Client: My target is the regulatory protein RecX from a Thermotogota bacterium: MRRRKNSPQDALKDVRRFLKYRARSVAEVVRKLSDFGYDQEVIDKTVETLKKTGEINDEEFAYIYASDMLTVYGYGPFAIRRKLTQLGIDEETALLAIDRVLSENDLNQVMLKILTLHKVSKGKIKDFLARRGFSYDQIRGLNIEGGA

My starting design is an 88-residue minibinder: GVNYRRVYDRLFEFLRQVKQLYREALEKGLTKEEFREELKRAARAFRRSFLGDPEPSPEDKKHFLKVYGKHVGPRIERQAEKLEKAQQ

Co-folded model of the target and the binder:
């Protein structure tokens, strides 16, 4: 397969279509352009342009993504951090985004919601929440011993 | 309540400043200790800026100081260690 895509304008058009469905990390955009066959110089210029316009922003992406993982899918901070790393978000950006999401939400309410949704028995609560990436301290705060 | 957007936007600005200072430290060939001291000065200036103009609400101040203490000091140490390793 021979690459013929060297136009920065074509690369911008392709990425903007990719961005229509959801926010994307810088790493996702770079990979998408590489898969389309654009040269590295074109990729770099396109990413620079999209950053300047604000169309891609890893800080905003990390917050949106972490918020969805916690509040919609019921995943804890360890799982969120791991996934953000896989998506190319640096550690400090990921940690600060997660800190914000945890500060904005009632974590006990989130954990109770996901336990109810999955009908988790009282004897399995600790293991279930740990596997979803919640810390021991967070699970302890839920008062799971009161439920026997 | 806490204006989380305001607090975290300011913290992200500081993180971006740290990244820029790291690049400059590499170019200048700063020692680990010289870079650590530069980051500490930047962190103190950042804290003064947040706390003084515009004046934050009591709730924003409390939350900011908590997040600042949790993230800024450990990041300074990690960045100083990163600089030292990059120069080996």
């Amino acid at each position: 397969m021979r690459r013929r895509k060297n136009s920065p304008q074509d690369a911008l058009k392709d990425v903007r279509r990719f961005l229509k469905y959801r926010a994307r990390s810088v790493a996702e955009v770079v990979r998408k352009l590489s898969d389309f066959g654009y040269d590295q110089e074109v990729i770099d210029k396109t990413v620079e342009t999209l950053k300047k316009t604000g169309e891609i922003n890893d800080e905003e992406f990390a917050y949106i993504y972490a918020s969805d993982m916690l509040t919609v899918y019921g995943y804890g901070p360890f799982a969120i951090r791991r996934k953000l790393t896989q998506l190319g978000i640096d550690e400090e950006t990921a940690l600060l985004a997660i800190d914000r999401v945890l500060s904005e939400n009632d974590l006990n309410q989130v954990m109770l919601k996901i336990l109810t949704l999955h009908k988790v028995s009282k004897g399995k609560i600790k293991d279930f929440l740990a596997r979803r990436g919640f810390s021991y301290d967070q699970i302890r705060g839920l008062n799971i011993e009161g439920g026997a | 309540g806490v204006n989380y957007r305001r607090v975290y936007d300011r913290l992200f600005e500081f993180l971006r400043q740290v990244k820029q200072l790291y690049r400059e430290a590499l170019e200048k060939g700063l020692t680990k200790e010289e870079f650590r001291e530069e980051l500490k000065r930047a962190a103190r200036a950042f804290r003064r800026s947040f706390l003084g103009d515009p004046e934050p609400s009591p709730e924003d101040k409390k939350h900011f100081l908590k997040v600042y203490g949790k993230h800024v000091g450990p990041r300074i140490e990690r960045q100083a260690e990163k600089l030292e390793k990059a120069q080996q």

How does it sit?

Consultant: Every structure and binding effect here is a computed estimate, not a measurement. The binder's first and third helices lie against a mostly helical, acidic patch. Binder Tyr8, Leu11, Phe12, Leu15 and His71 surround target Leu96, while Tyr4 reaches target Ser103 and Glu104. Salt bridges join binder Arg16 to target Glu59, Lys19 to Asp90, Lys70 to Asp99, and both Arg75 and Arg78 to Glu92.

Client: Does the binder variant Arg5Lys+Leu11Phe represent a predicted improvement in binding?

Consultant: Yes, a large one, and it becomes the incumbent. Lys5 grazes target Arg100 as arginine did, and Phe11 takes over leucine's contact with target Leu96. The larger ring may fill that space better, though neither edit is tested alone.

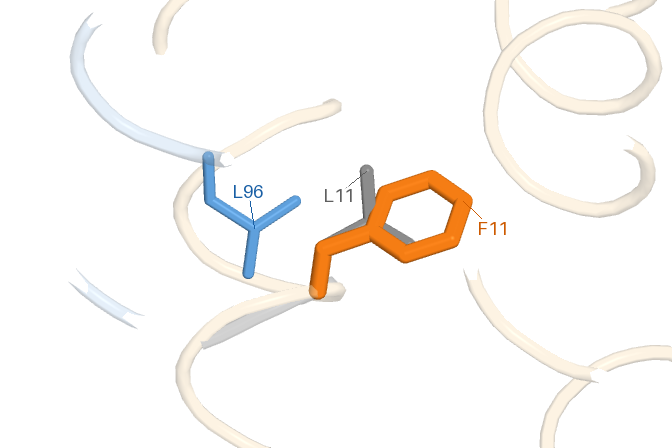
Leu11Phe beside target Leu96, with the old side chain gray, the new one orange and target residues blue. These views use one predicted model apiece and draw its polar contacts as dashes; a bond that most other predictions lack is treated as absent in the text.

Client: Does Tyr4Ser+Lys19Gln weaken or strengthen predicted binding?

Consultant: It weakens it sharply, leaving no reliable pose. Tyr4 packed against target Ser103 and Glu104 and hydrogen-bonded to the Ser103 backbone, while Lys19 paired with target Asp90. Serine presumably lacks the reach, and glutamine lacks the charge.

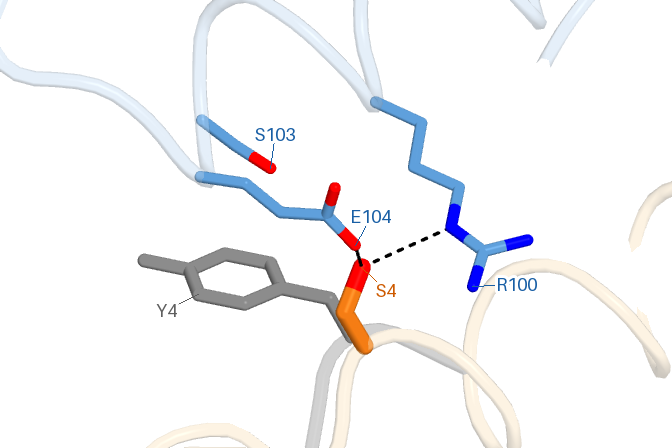
Tyr4Ser with target Arg100, Ser103 and Glu104.

Client: Will Tyr8Gln+His71Asn let the binder engage the target more strongly?

Consultant: No, far less strongly in the prediction, and its placement is uncertain. Tyr8 lay against target Leu96, Asp99 and Arg100, hydrogen-bonding to Asp99 and Ser103; His71 touched target Leu95. Amides can hydrogen-bond, but probably cannot replace the rings' packing.

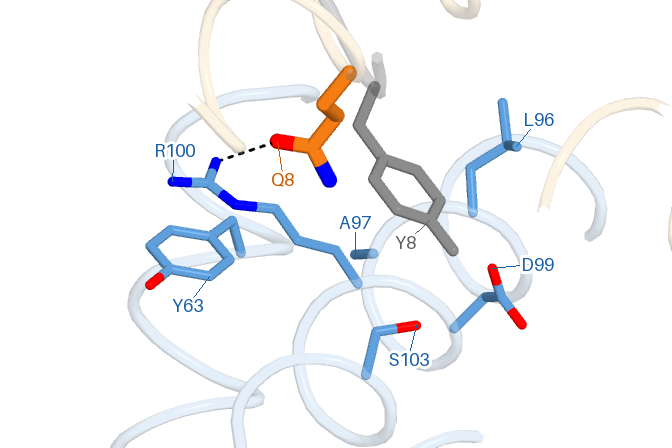
Tyr8Gln with target Leu96, Asp99, Arg100 and Ser103.

Client: Is Tyr4His+Tyr8Gln a predicted improvement?

Consultant: No, a large regression, without a trustworthy pose. Both tyrosines hydrogen-bonded to target Ser103, and shorter replacements may leave that end of the interface unsupported.

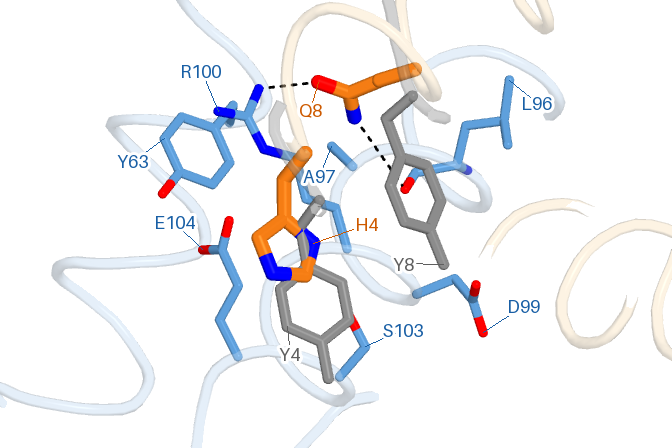
Tyr4His+Tyr8Gln with target Asp99, Arg100, Ser103 and Glu104.

Client: Does Arg78Phe weaken or strengthen binding?

Consultant: Neither; predicted binding is steady, so the incumbent stays. The salt bridge to target Glu92 gives way to a glancing contact. That bridge seems dispensable, perhaps because binder Arg75 also pairs with Glu92.

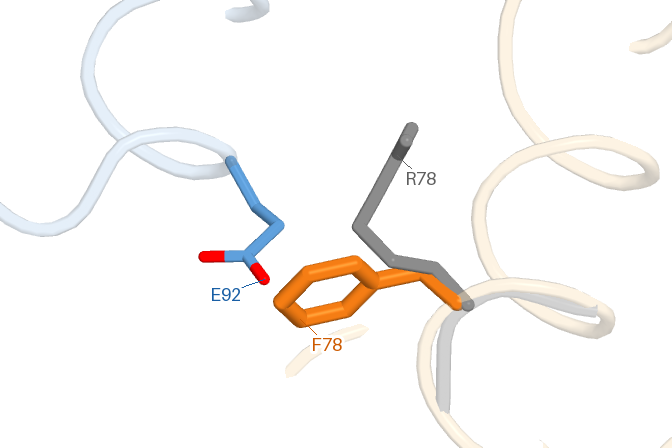
Arg78Phe beside target Glu92.

Client: Will Lys5Asn+Phe12Ile make the binder engage more strongly?

Consultant: No, the prediction is much weaker, with no dependable placement. Lys5 only brushed target Arg100, whereas Phe12 rested on target Glu59, Thr93, Leu96 and Ala97. I suspect branched isoleucine fits the ring's space poorly, but the edits come together.

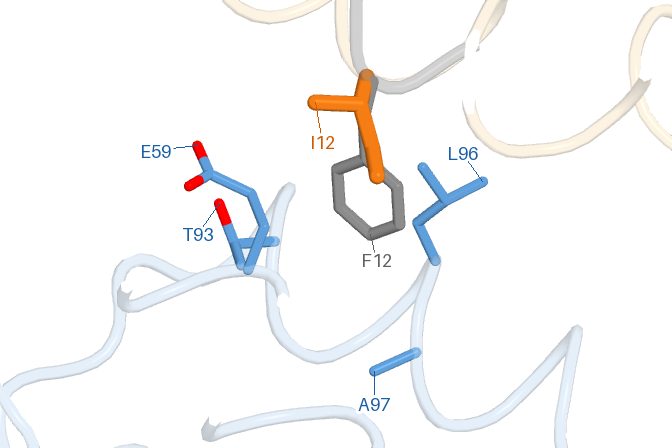
Phe12Ile with target Glu59, Thr93, Leu96 and Ala97.

Client: Does Tyr4Trp+Phe12Asp improve predicted binding?

Consultant: No, it is a major regression. Trp4 keeps the packing on target Ser103 and Glu104 but loses the backbone hydrogen bond. Asp12 touches only target Glu59, where like charges probably repel. A new salt bridge from binder Arg78 to target Glu91 does not compensate.

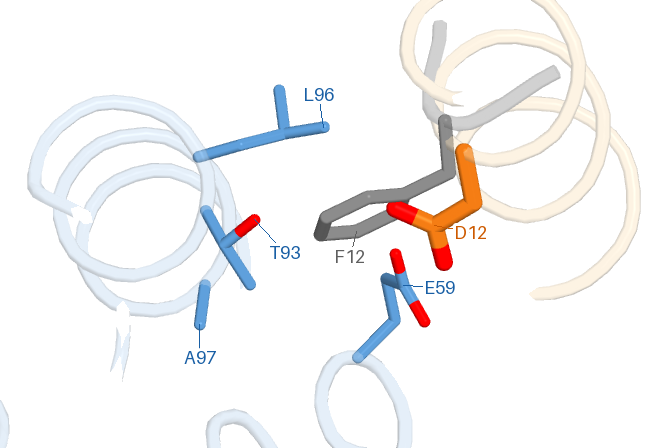
Phe12Asp with target Glu59, Thr93, Leu96 and Ala97.

Client: Does Leu15Met+Arg16Tyr weaken or strengthen binding?

Consultant: It greatly weakens predicted binding. Met15 retains leucine's contacts with target Glu92 and Thr93 and adds Leu96, but Tyr16 finds no lasting partner. Losing arginine's salt bridge to target Glu59 is the likelier cause.

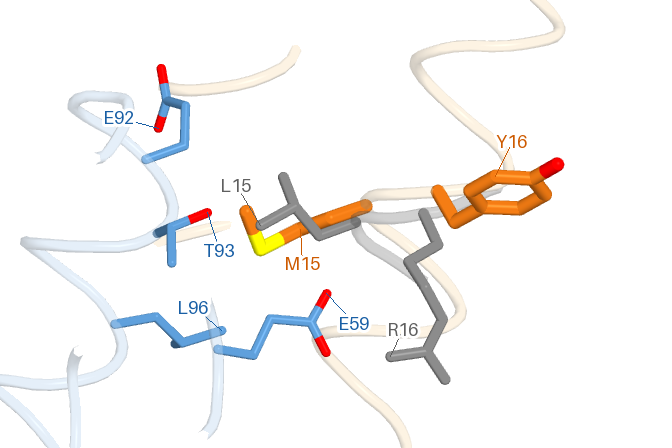
Leu15Met+Arg16Tyr with target Glu59, Glu92, Thr93 and Leu96.

Client: Will Phe12Gly let the binder engage more strongly?

Consultant: No, far less strongly, according to the prediction. Glycine merely skims target Glu59 and Leu96 and loses Thr93 and Ala97. This lone edit shows that Phe12 matters, probably by covering nonpolar surface, though glycine may also loosen the helix.

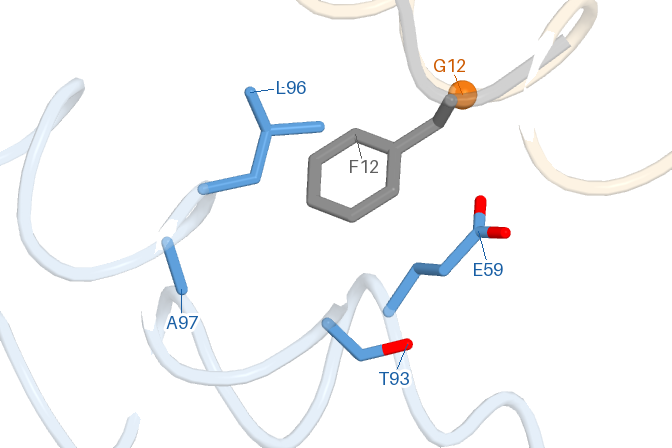
Phe12Gly with target Glu59, Thr93, Leu96 and Ala97.

Client: Does Arg6Tyr+Arg44Glu represent an improvement?

Consultant: Yes, a predicted improvement, and it becomes the incumbent. Neither position, on the binder's first and second helices respectively, holds a stable target contact before or after, so the contacts do not explain the gain.

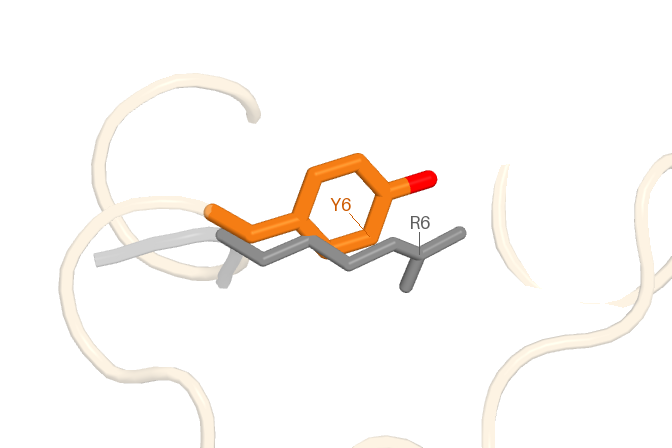
Arg6Tyr, with no target residue near enough to draw.

Client: Does Tyr4Trp+Phe12Tyr weaken or strengthen predicted binding?

Consultant: It weakens it severely. Tyr12 preserves the packing on target Glu59, Thr93 and Leu96 and adds a hydrogen bond to the backbone of target Ala97. Trp4 again keeps its packing but loses the bond to target Ser103. That loss or a poorly accommodated Tyr12 hydroxyl could be responsible.

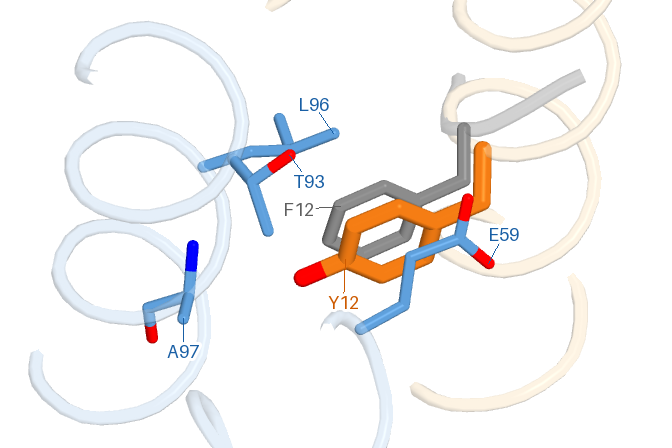
Phe12Tyr with target Glu59, Thr93, Leu96 and Ala97.

Client: Will Tyr8Gln+Arg16His give stronger engagement?

Consultant: No, it is predicted to be far weaker, with no credible pose. The ring that spanned target Leu96 to Ser103 is gone, and histidine, short and mostly neutral, is unlikely to replace arginine opposite target Glu59.

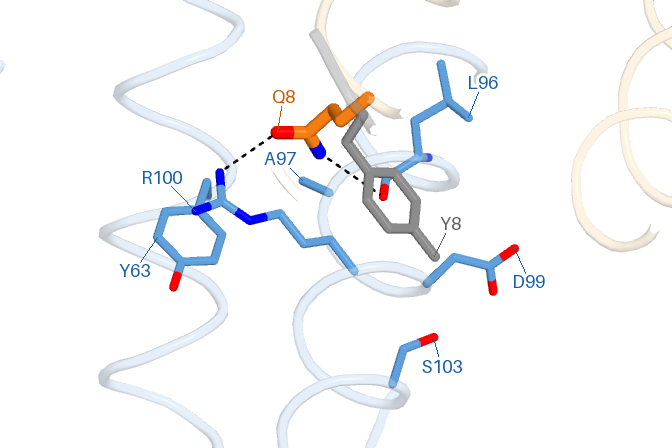
Tyr8Gln with target Leu96, Asp99, Arg100 and Ser103.

Client: Is His63Trp+Arg78Asp an improvement?

Consultant: No; predicted binding is neither better nor worse, and the incumbent stays. Trp63 rests on target Ser103, which histidine only grazed here, while Asp78 abandons target Glu92. Elsewhere, binder Gln79 hydrogen-bonds to Glu92, Lys5 settles against target Arg100, and His71 loses its hydrogen bond to target Asp99. These shifts may cancel out.

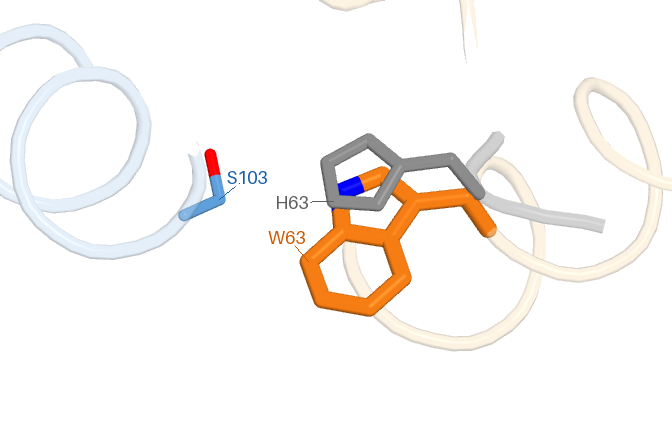
His63Trp beside target Ser103.

Client: Does Phe12Tyr+Arg16Ile weaken or strengthen binding?

Consultant: It weakens predicted binding by a wide margin. Tyr12 keeps phenylalanine's packing partners, but Ile16 cannot form the salt bridge to target Glu59. The lost charge is a plausible cause, although the added hydroxyl may contribute.

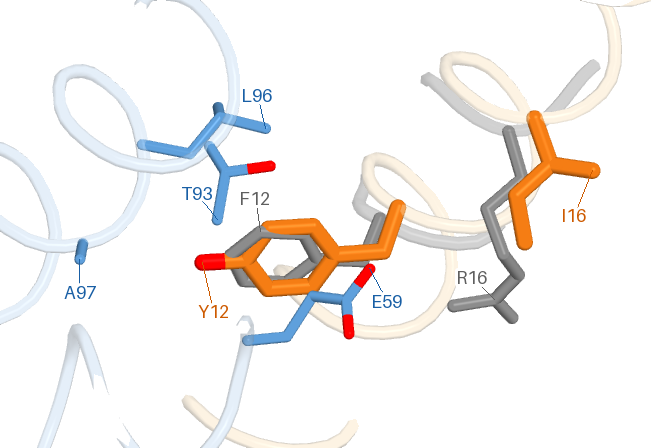
Phe12Tyr+Arg16Ile with target Glu59, Thr93, Leu96 and Ala97.

Client: Will Phe12Leu+Lys19Arg let the binder engage more strongly?

Consultant: No, the prediction says much less strongly. Arg19 keeps lysine's bonds to target Asp90 and Thr93 and adds a salt bridge to Glu59. Leu12 still meets target Glu59 and Leu96, but both it and binder Leu15 lose Thr93. The extra charge pairing apparently cannot offset the thinner packing.

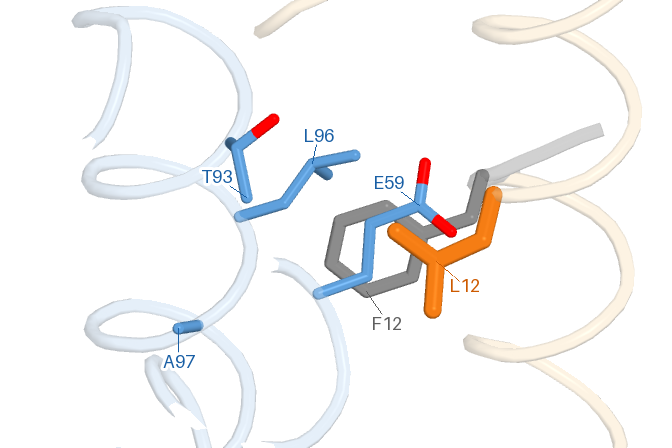
Phe12Leu with target Glu59, Thr93, Leu96 and Ala97.

Client: Does Arg75Met represent an improvement?

Consultant: Yes, a predicted improvement, and it becomes the incumbent. Met75 gives up the salt bridge to target Glu92 but still packs against it. Binder Gln79 gains a hydrogen bond to Glu92, and Leu15 gains contact with target Leu96 as Tyr8 loses it. Methionine may suit the edge of this nonpolar cluster, with binder Arg78 still supplying a charge.

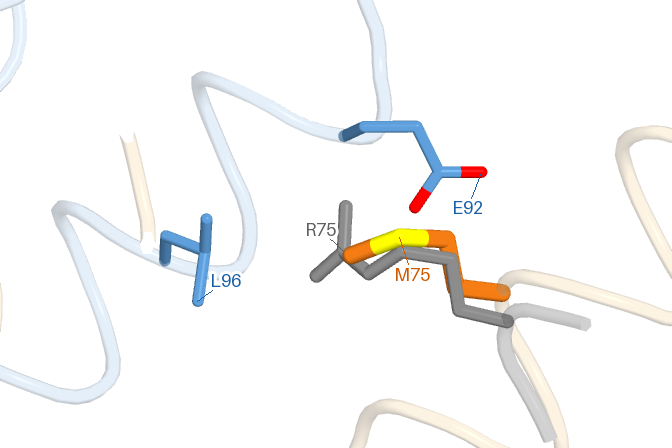
Arg75Met with target Glu92 and Leu96.

Client: Which design is best overall?

Consultant: That last incumbent, carrying Arg5Lys+Arg6Tyr+Leu11Phe+Arg44Glu+Arg75Met. It is predicted to bind far better than the start, with a confidently modelled interface.

Its sequence is: GVNYKYVYDRFFEFLRQVKQLYREALEKGLTKEEFREELKRAAEAFRRSFLGDPEPSPEDKKHFLKVYGKHVGPMIERQAEKLEKAQQ

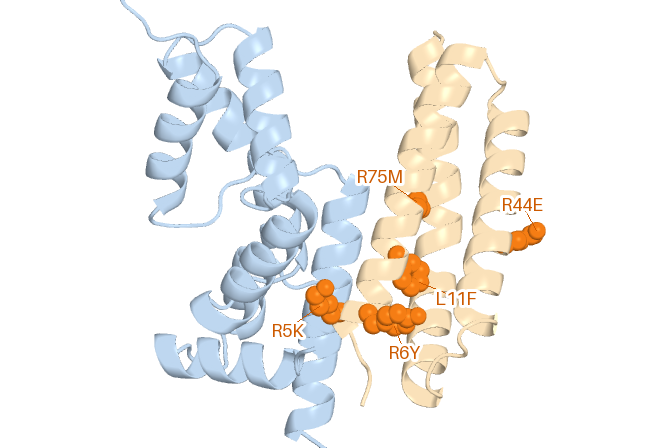
The final complex, with the target pale blue, the binder pale orange and side chains that differ from the start as orange spheres.

Client: What does this target want from a binder?

Consultant: The predictions favor a nonpolar cluster over target Leu96 and Thr93, formed by binder Phe11, Phe12 and Leu15. Phe12 has the clearest support: every variant replacing it fares much worse, even with tyrosine, though only glycine is tested alone.

Around that cluster, they favor binder Tyr4 and Tyr8, which both pack and hydrogen-bond near target Ser103, and positive charges at binder positions 16 and 19 facing target Glu59 and Asp90. That evidence comes from paired edits. Binder Lys70 and His71 meet target Asp99, but neither is tested alone.

Near target Glu92, they favor methionine over arginine at binder position 75 and tolerate different side chains at 78, so not every salt bridge is needed. They argue against shrinking the first helix's aromatic contacts, placing an acid at position 12, or removing the charge at 16.